Q: The target is the ribonuclease P protein component from Alphaproteobacteria.

Target sequence: MPATLTKRAEFLAAARGGRAFSRGFVLQGRRRRAEEPGEGVRVGFTCSKKVGNAVARNRAKRRLREIARAVLPEHGRPGWDYVLIGRAGATGSRDFALMTEELSRALGELHGGAS

Starting nanobody sequence: EVQLLESGGGEVQPGGSLRLSCAASGFDFSDAFMSWYRQAPGKQREWVSVIILEDMTYYAESVKGRFTISRDNAKNTLYLQMSSLRAEDTAVYYCTSDFSESTAYGKGKSYWGQGTLVTVKP

This is the structural model for those sequences.
Amino acid sequence: MPATLTKRAEFLAAARGGRAFSRGFVLQGRRRRAEEPGEGVRVGFTCSKKVGNAVARNRAKRRLREIARAVLPEHGRPGWDYVLIGRAGATGSRDFALMTEELSRALGELHGGAS
Amino acid sequence: EVQLLESGGGEVQPGGSLRLSCAASGFDFSDAFMSWYRQAPGKQREWVSVIILEDMTYYAESVKGRFTISRDNAKNTLYLQMSSLRAEDTAVYYCTSDFSESTAYGKGKSYWGQGTLVTVKP
């Protein structure tokens, strides 16, 4: 299971990295530098305040965690940090199987231009 | 046609303030990641700030606490409020946009404005 990003600096670094857009969320990703601490795949979860109140945002984050748990062991790259960003009107309600497929494809798109 | 037009640059004294604007057209502004970059003479272009969706903002350490990025989706306009300006903030400032042209999947495309010059007098 991927480790969870918790530090603002880690989210900032991912925000400066590559992006892949989908209807259920936005994926960010970046390759860690060789001297940076951390092993394997790491993932963070956040969402826009427009998603709603704390209950709505927690639901969106929970759904993003579940698709990450399903997809990143096979399709994430060791040495990479990812962030999944919840979108208003989508992440909390979009079909889970479809979001799982979207993450697999988003990772493929993200890594198609990165080494 | 995607267009990004920066404005609001000029000369200012150290400690002063300026507000940059970026008028956007030709794409769905509300779904775009919007960023500011800057390039000082003879230096590489550096990232300044990004606003993700409506409210997730990040800043380079060198400007944190002094600059505020914001957007007005009704006016298709990105802003950078700069305060406590320093000589090292002198640069051409560029508005950038990342968005998907598809509603399904895809890596976003990046577009750049022509820039607006900010000069902070020594």

A: All structures and effects of edits described here come from computational predictions, not measurements.

Q: Numbering each chain sequentially, what happens in round 1, when the binder's CDR2 has Leu53 changed to Thr?

A: The edit is predicted to impair binding severely. Leu53 lightly touches the target's Ser48, Ile85 and Gly86, and the variant cannot be placed reliably on the target. Threonine is shorter and more polar, so it may be a poorer neighbour for the hydrophobic Ile85. The starting sequence remains the working design.

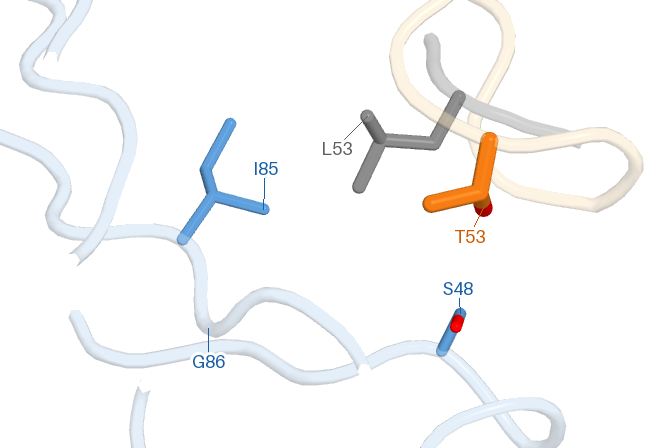
Leu53 to Thr beside target Ser48, Ile85 and Gly86, with the old side chain gray, the new one orange and target residues blue. Dashes in these pictures mark polar contacts in a single prediction; the text goes by what most predictions agree on, which may be fewer bonds.

Q: What about round 2, with Asp55 to Asn in CDR2 and Tyr105 to His in CDR3?

A: Together they are predicted to impair binding, and neither is kept. Asp55 rests against target Ser48 and Lys49 and hydrogen bonds to the Lys49 backbone, while Tyr105 lies against target Ser22 and Arg105. The new contacts are uncertain. Losing the negative charge or shrinking the aromatic ring could each be responsible.

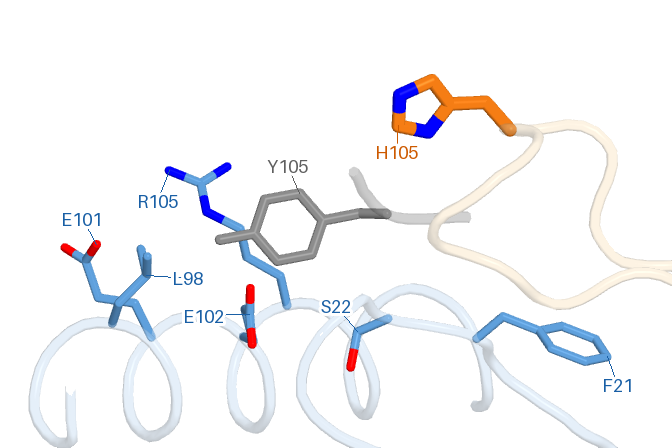
Tyr105 to His, overlaid on the earlier pose, near target Phe21, Ser22 and Arg105.

Q: And Tyr105 to Gln alone, in round 3?

A: This too is predicted to impair binding, so tyrosine stays. No dependable pose emerges, but the single edit shows that this position matters by itself. A flexible amide probably cannot replace the broad ring that meets target Ser22 and Arg105.

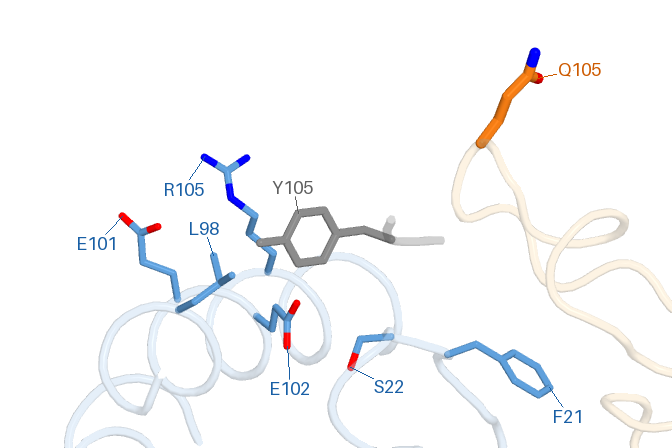
Tyr105 to Gln, overlaid on the earlier pose, near target Phe21, Ser22 and Arg105.

Q: Round 4 pairs Asp98 to Arg with Gly108 to Ala, both in CDR3. How does that fare?

A: The pair is predicted to impair binding greatly and is dropped. Asp98 forms a salt bridge with Arg19 on a target strand, and Gly108 grazes target Arg19 and Phe21. The variant has no clear placement. Arginine would set two positive charges together, and alanine's methyl group might crowd the strand, but their effects cannot be separated.

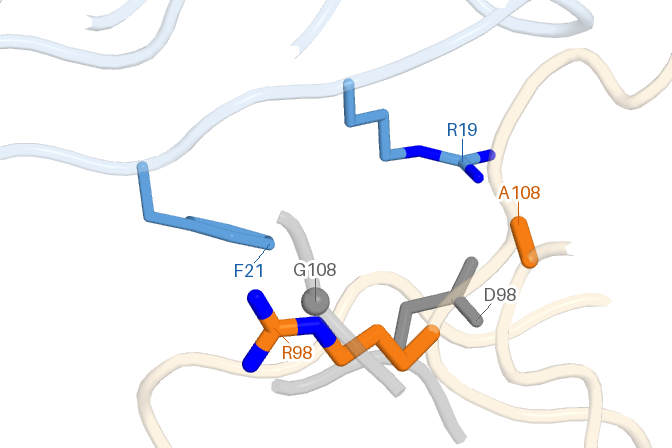
Asp98 to Arg and Gly108 to Ala, with target Arg19 and Phe21.

Q: What does Ser100 to Pro, in CDR3, do in round 5?

A: It is predicted to improve binding, and Pro100 enters the working design. Both serine and proline sit against target Phe21, so the partner is unchanged. Proline's nonpolar ring plausibly suits that aromatic side chain better than a hydroxyl does, and its restricted backbone may also steady the loop.

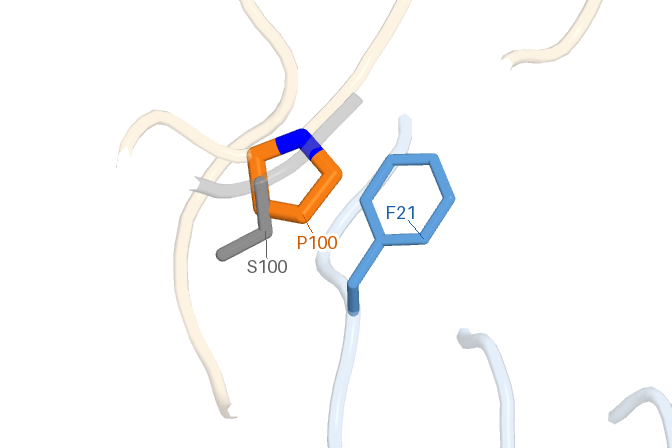
Ser100 to Pro beside target Phe21.

Q: Round 6 brings Met56 to Glu in CDR2 and Phe99 to Ile in CDR3. What follows?

A: These edits are predicted to impair binding sharply, leaving the working design unchanged. Met56 nestles against target Cys47, Ser48 and Ile85, whereas Phe99 only brushes target Phe21. Burying a charge in methionine's largely uncharged surroundings would probably be costly, although the variant's pose is unresolved and the Phe99 edit may contribute.

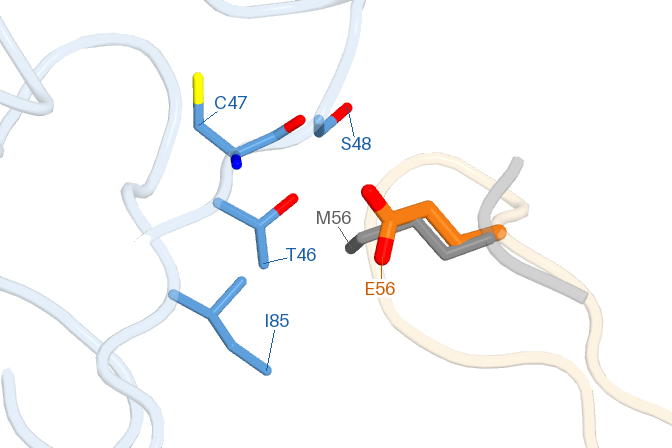
Met56 to Glu, overlaid on the earlier pose, with target Thr46, Cys47, Ser48 and Ile85.

Q: How about round 7, with Asp28 to Thr in CDR1 and Leu53 to Phe in CDR2?

A: This combination is predicted to improve binding, and both edits are carried forward. Where leucine only skimmed the surface, Phe53 packs against target Ser48 and Ile85. Elsewhere, the binder's Asp55 gains packing with target Ser48, and its Lys107 with target Glu109. Position 28 has no steady contact before or after. The larger hydrophobic ring is therefore the likelier explanation, consistent with round 1, though it is not tested alone.

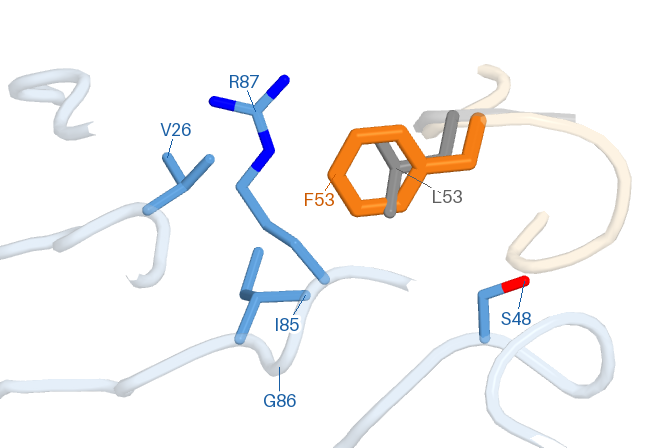
Leu53 to Phe among target Val26, Ser48, Ile85, Gly86 and Arg87.

Q: Round 8 combines Ile52 to Met in CDR2 with Ser110 to Lys in CDR3. What is the result?

A: They are predicted to impair binding strongly, so the working design keeps Ile52 and Ser110. Ile52 leans on target Ile85, and Ser110 has no lasting contact. Swapping a branched side chain for a longer, flexible one could disturb the fit, but without a trustworthy pose the contacts do not explain so large a loss.

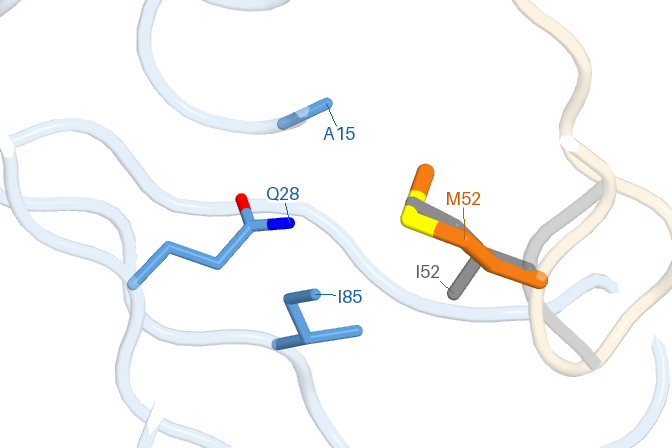
Ile52 to Met, overlaid on the earlier pose, near target Ala15, Gln28 and Ile85.

Q: What comes of Tyr58 to Phe in CDR2 and Pro100 to Ile in CDR3, in round 9?

A: The two are predicted to impair binding heavily and are discarded. Tyr58 lies along a target helix, touching Arg8, Phe11, Leu12 and Ala15, and Pro100 meets target Phe21. Where the replacements sit is unclear. Phenylalanine keeps the ring but loses the hydroxyl, while isoleucine stays nonpolar but releases proline's backbone constraint. Either loss might matter.

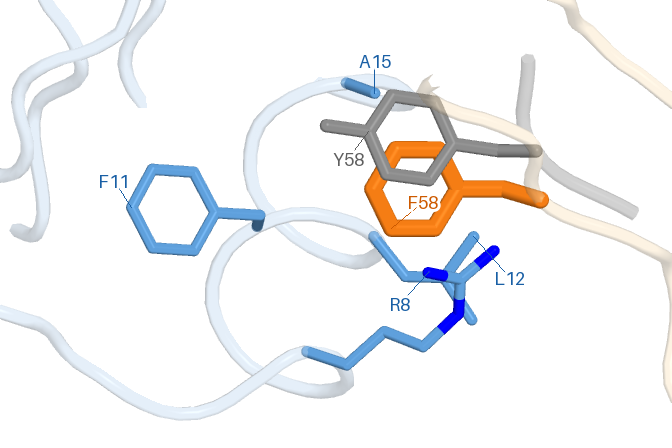
Tyr58 to Phe with target Arg8, Phe11, Leu12 and Ala15.

Q: And round 10, with Asp55 to Met and Tyr105 to Phe?

A: This pairing is predicted to impair binding severely, and neither edit stays. In the working design, Asp55 hydrogen bonds to target Ser48 and the Lys49 backbone, and Tyr105 touches target Ser22. The variant has no reliable pose. Methionine is poorly suited to those hydrogen bonds and is the more drastic change, but a role for tyrosine's hydroxyl cannot be excluded.

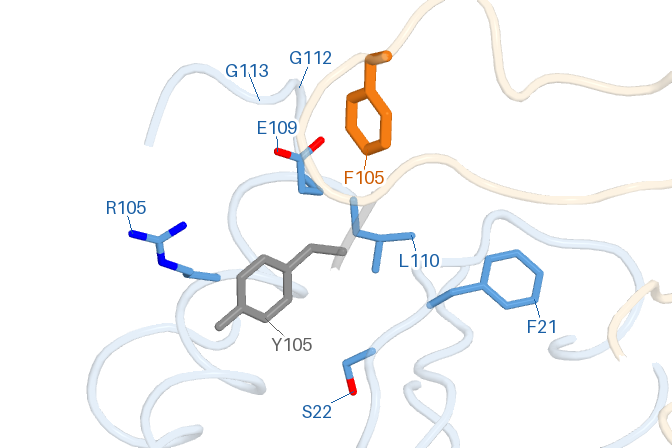
Tyr105 to Phe, overlaid on the earlier pose, near target Phe21, Ser22, Arg105 and Glu109.

Q: Round 11 makes two CDR3 edits, Ala104 to Gly and Ser110 to Lys. What do they do?

A: They are predicted to improve binding, and both join the working design. Position 104 just grazes target Phe21 with either residue, and position 110 makes no steady contact, so their contacts do not account for the gain. Glycine may let the loop bend more comfortably. Lys110, part of the unfavorable pair in round 8, is evidently tolerated here.

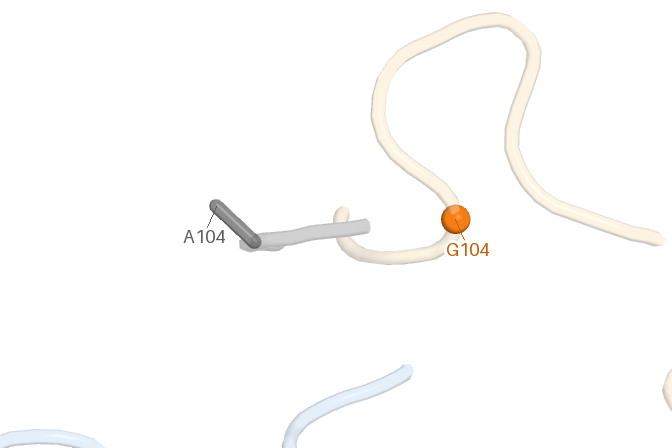
Ala104 to Gly, with the old binder overlaid on the new pose and no target residue close enough to draw.

Q: What happens with Asp55 to His and Tyr105 to Gln in round 12?

A: The edits are predicted to impair binding greatly and are not retained. Asp55 touches target Ser48 and bonds to the Lys49 backbone, while Tyr105 now spans target Phe21, Ser22 and Arg23. The new contacts cannot be assigned. Gln105 alone had a milder effect in round 3, which suggests an added cost from the bulkier histidine, although the working design has since changed.

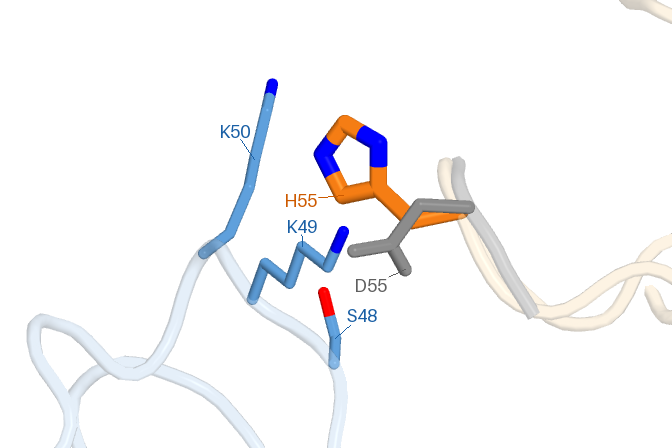
Asp55 to His, overlaid on the earlier pose, beside target Ser48, Lys49 and Lys50.

Q: Round 13 puts Ile52 to Met together with Thr103 to Gly, the latter in CDR3. How does it turn out?

A: The pair is predicted to improve binding, and both edits are kept. Met52 preserves the contact with target Ile85 and also reaches Ala15 on the helix. Neither threonine nor glycine at 103 holds a target contact. Methionine's reach may help fill the space between helix and strand, but the same edit fared badly in round 8. Since Met52 and Lys110 are now both present, their effect seems to depend on context, perhaps on the glycines at 103 and 104.

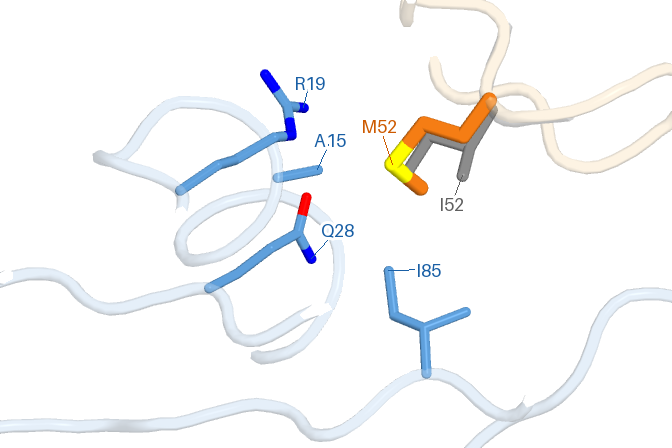
Ile52 to Met among target Ala15, Arg19, Gln28 and Ile85.

Q: What about Phe53 to Gly with Tyr105 to Ala, in round 14?

A: That is predicted to impair binding, so both rings stay. Gly53 loses the packing against target Ser48 and Ile85, and Ala105 merely brushes target Phe21 where tyrosine covered Phe21, Ser22 and Arg23. The binder's Glu54 gains contact with target Lys50, while its Met56 loses target Thr46. Reduced packing surface is the likely cause, with each edit's share unknown.

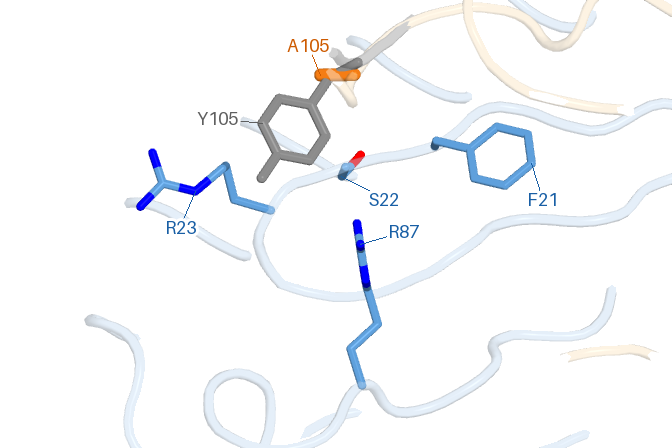
Tyr105 to Ala with target Phe21, Ser22, Arg23 and Arg87.

Q: In round 15, the edits are Tyr58 to Ile and Asp98 to Met. What is their effect?

A: They are predicted to impair binding sharply, and the working design stands. The variant cannot be positioned with confidence. Isoleucine probably cannot cover the target helix from Arg8 to Ala15 as tyrosine does, and neutral methionine cannot form the salt bridge with target Arg19. Either or both could explain the result.

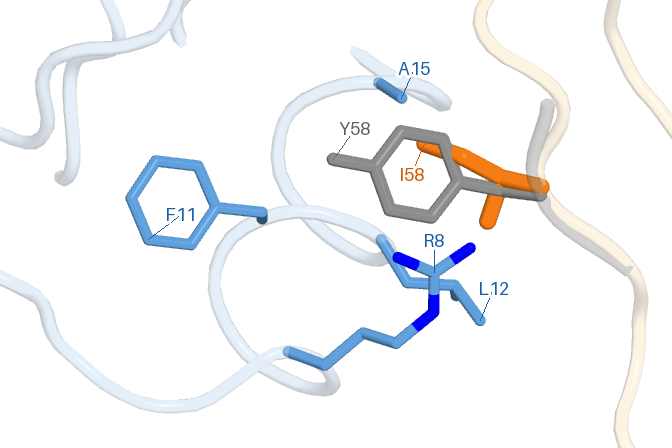
Tyr58 to Ile, overlaid on the earlier pose, with target Arg8, Phe11, Leu12 and Ala15.

Q: And round 16, with Val50 to Tyr in CDR2 and Tyr105 to Arg?

A: These are predicted to impair binding and are left out. Val50 lightly touches target Ala15 and Arg19. Tyr50 packs against Ala15, but the binder's Met52 and Tyr58 both lose that contact, suggesting that the ring displaces its neighbours. Binder Asp98 gains packing with Arg19. Meanwhile, the new arginine trades tyrosine's packing for a position near the target's Arg23 and Arg105, where like charges probably repel.

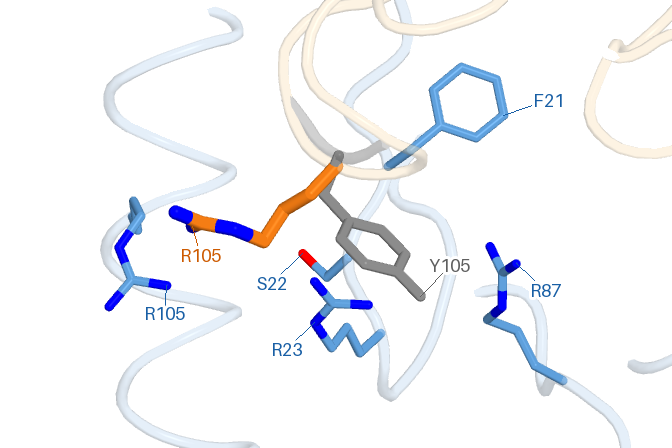
Binder Tyr105 to Arg near target Phe21, Ser22, Arg23, Arg87 and Arg105.

Q: Which design ranks highest overall?

A: The working design from round 13, which is predicted to bind far better than the start. It carries Asp28 to Thr, Ile52 to Met, Leu53 to Phe, Ser100 to Pro, Thr103 to Gly, Ala104 to Gly and Ser110 to Lys, and its interface is modelled with confidence.

Its sequence: EVQLLESGGGEVQPGGSLRLSCAASGFTFSDAFMSWYRQAPGKQREWVSVIMFEDMTYYAESVKGRFTISRDNAKNTLYLQMSSLRAEDTAVYYCTSDFPESGGYGKGKKYWGQGTLVTVKP

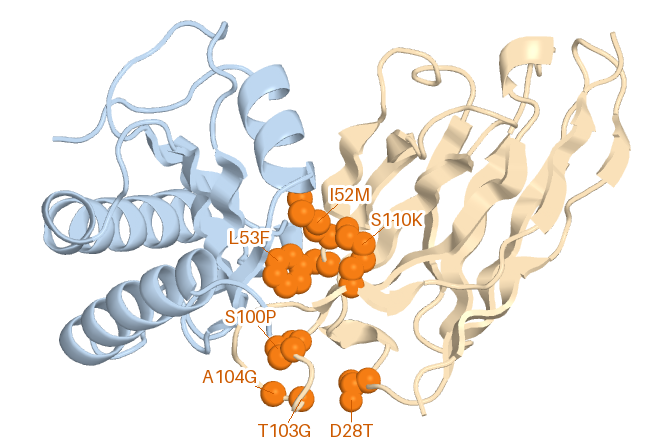
The final complex, with the target pale blue, the binder pale orange and side chains that differ from the start as orange spheres.

Q: What does this target want from a binder?

A: The predictions favor hydrophobic side chains around target Ile85, supplied by the binder's Phe33, Met52, Phe53 and Met56, and aromatic ones along the helix bearing Leu12, supplied by Trp47 and Tyr58. At the target strand around Phe21, they favor proline at 100 and tyrosine at 105, the two preferences in CDR3 backed by single edits. Binder Gly106 and Gly108 add backbone hydrogen bonds to that strand.

Acidic binder residues provide the main polar contacts: Asp98 pairs with target Arg19, Glu54 pairs with Lys50, and Asp55 bonds to the Lys49 backbone.

The predictions disfavor small residues at 53, a charge at 56, bulk at 50, positive charge at 98 or 105, and replacing Asp55 or Tyr58. Most of those warnings come from paired edits, and Met52 shows that one edit can fare differently as the rest of the binder changes.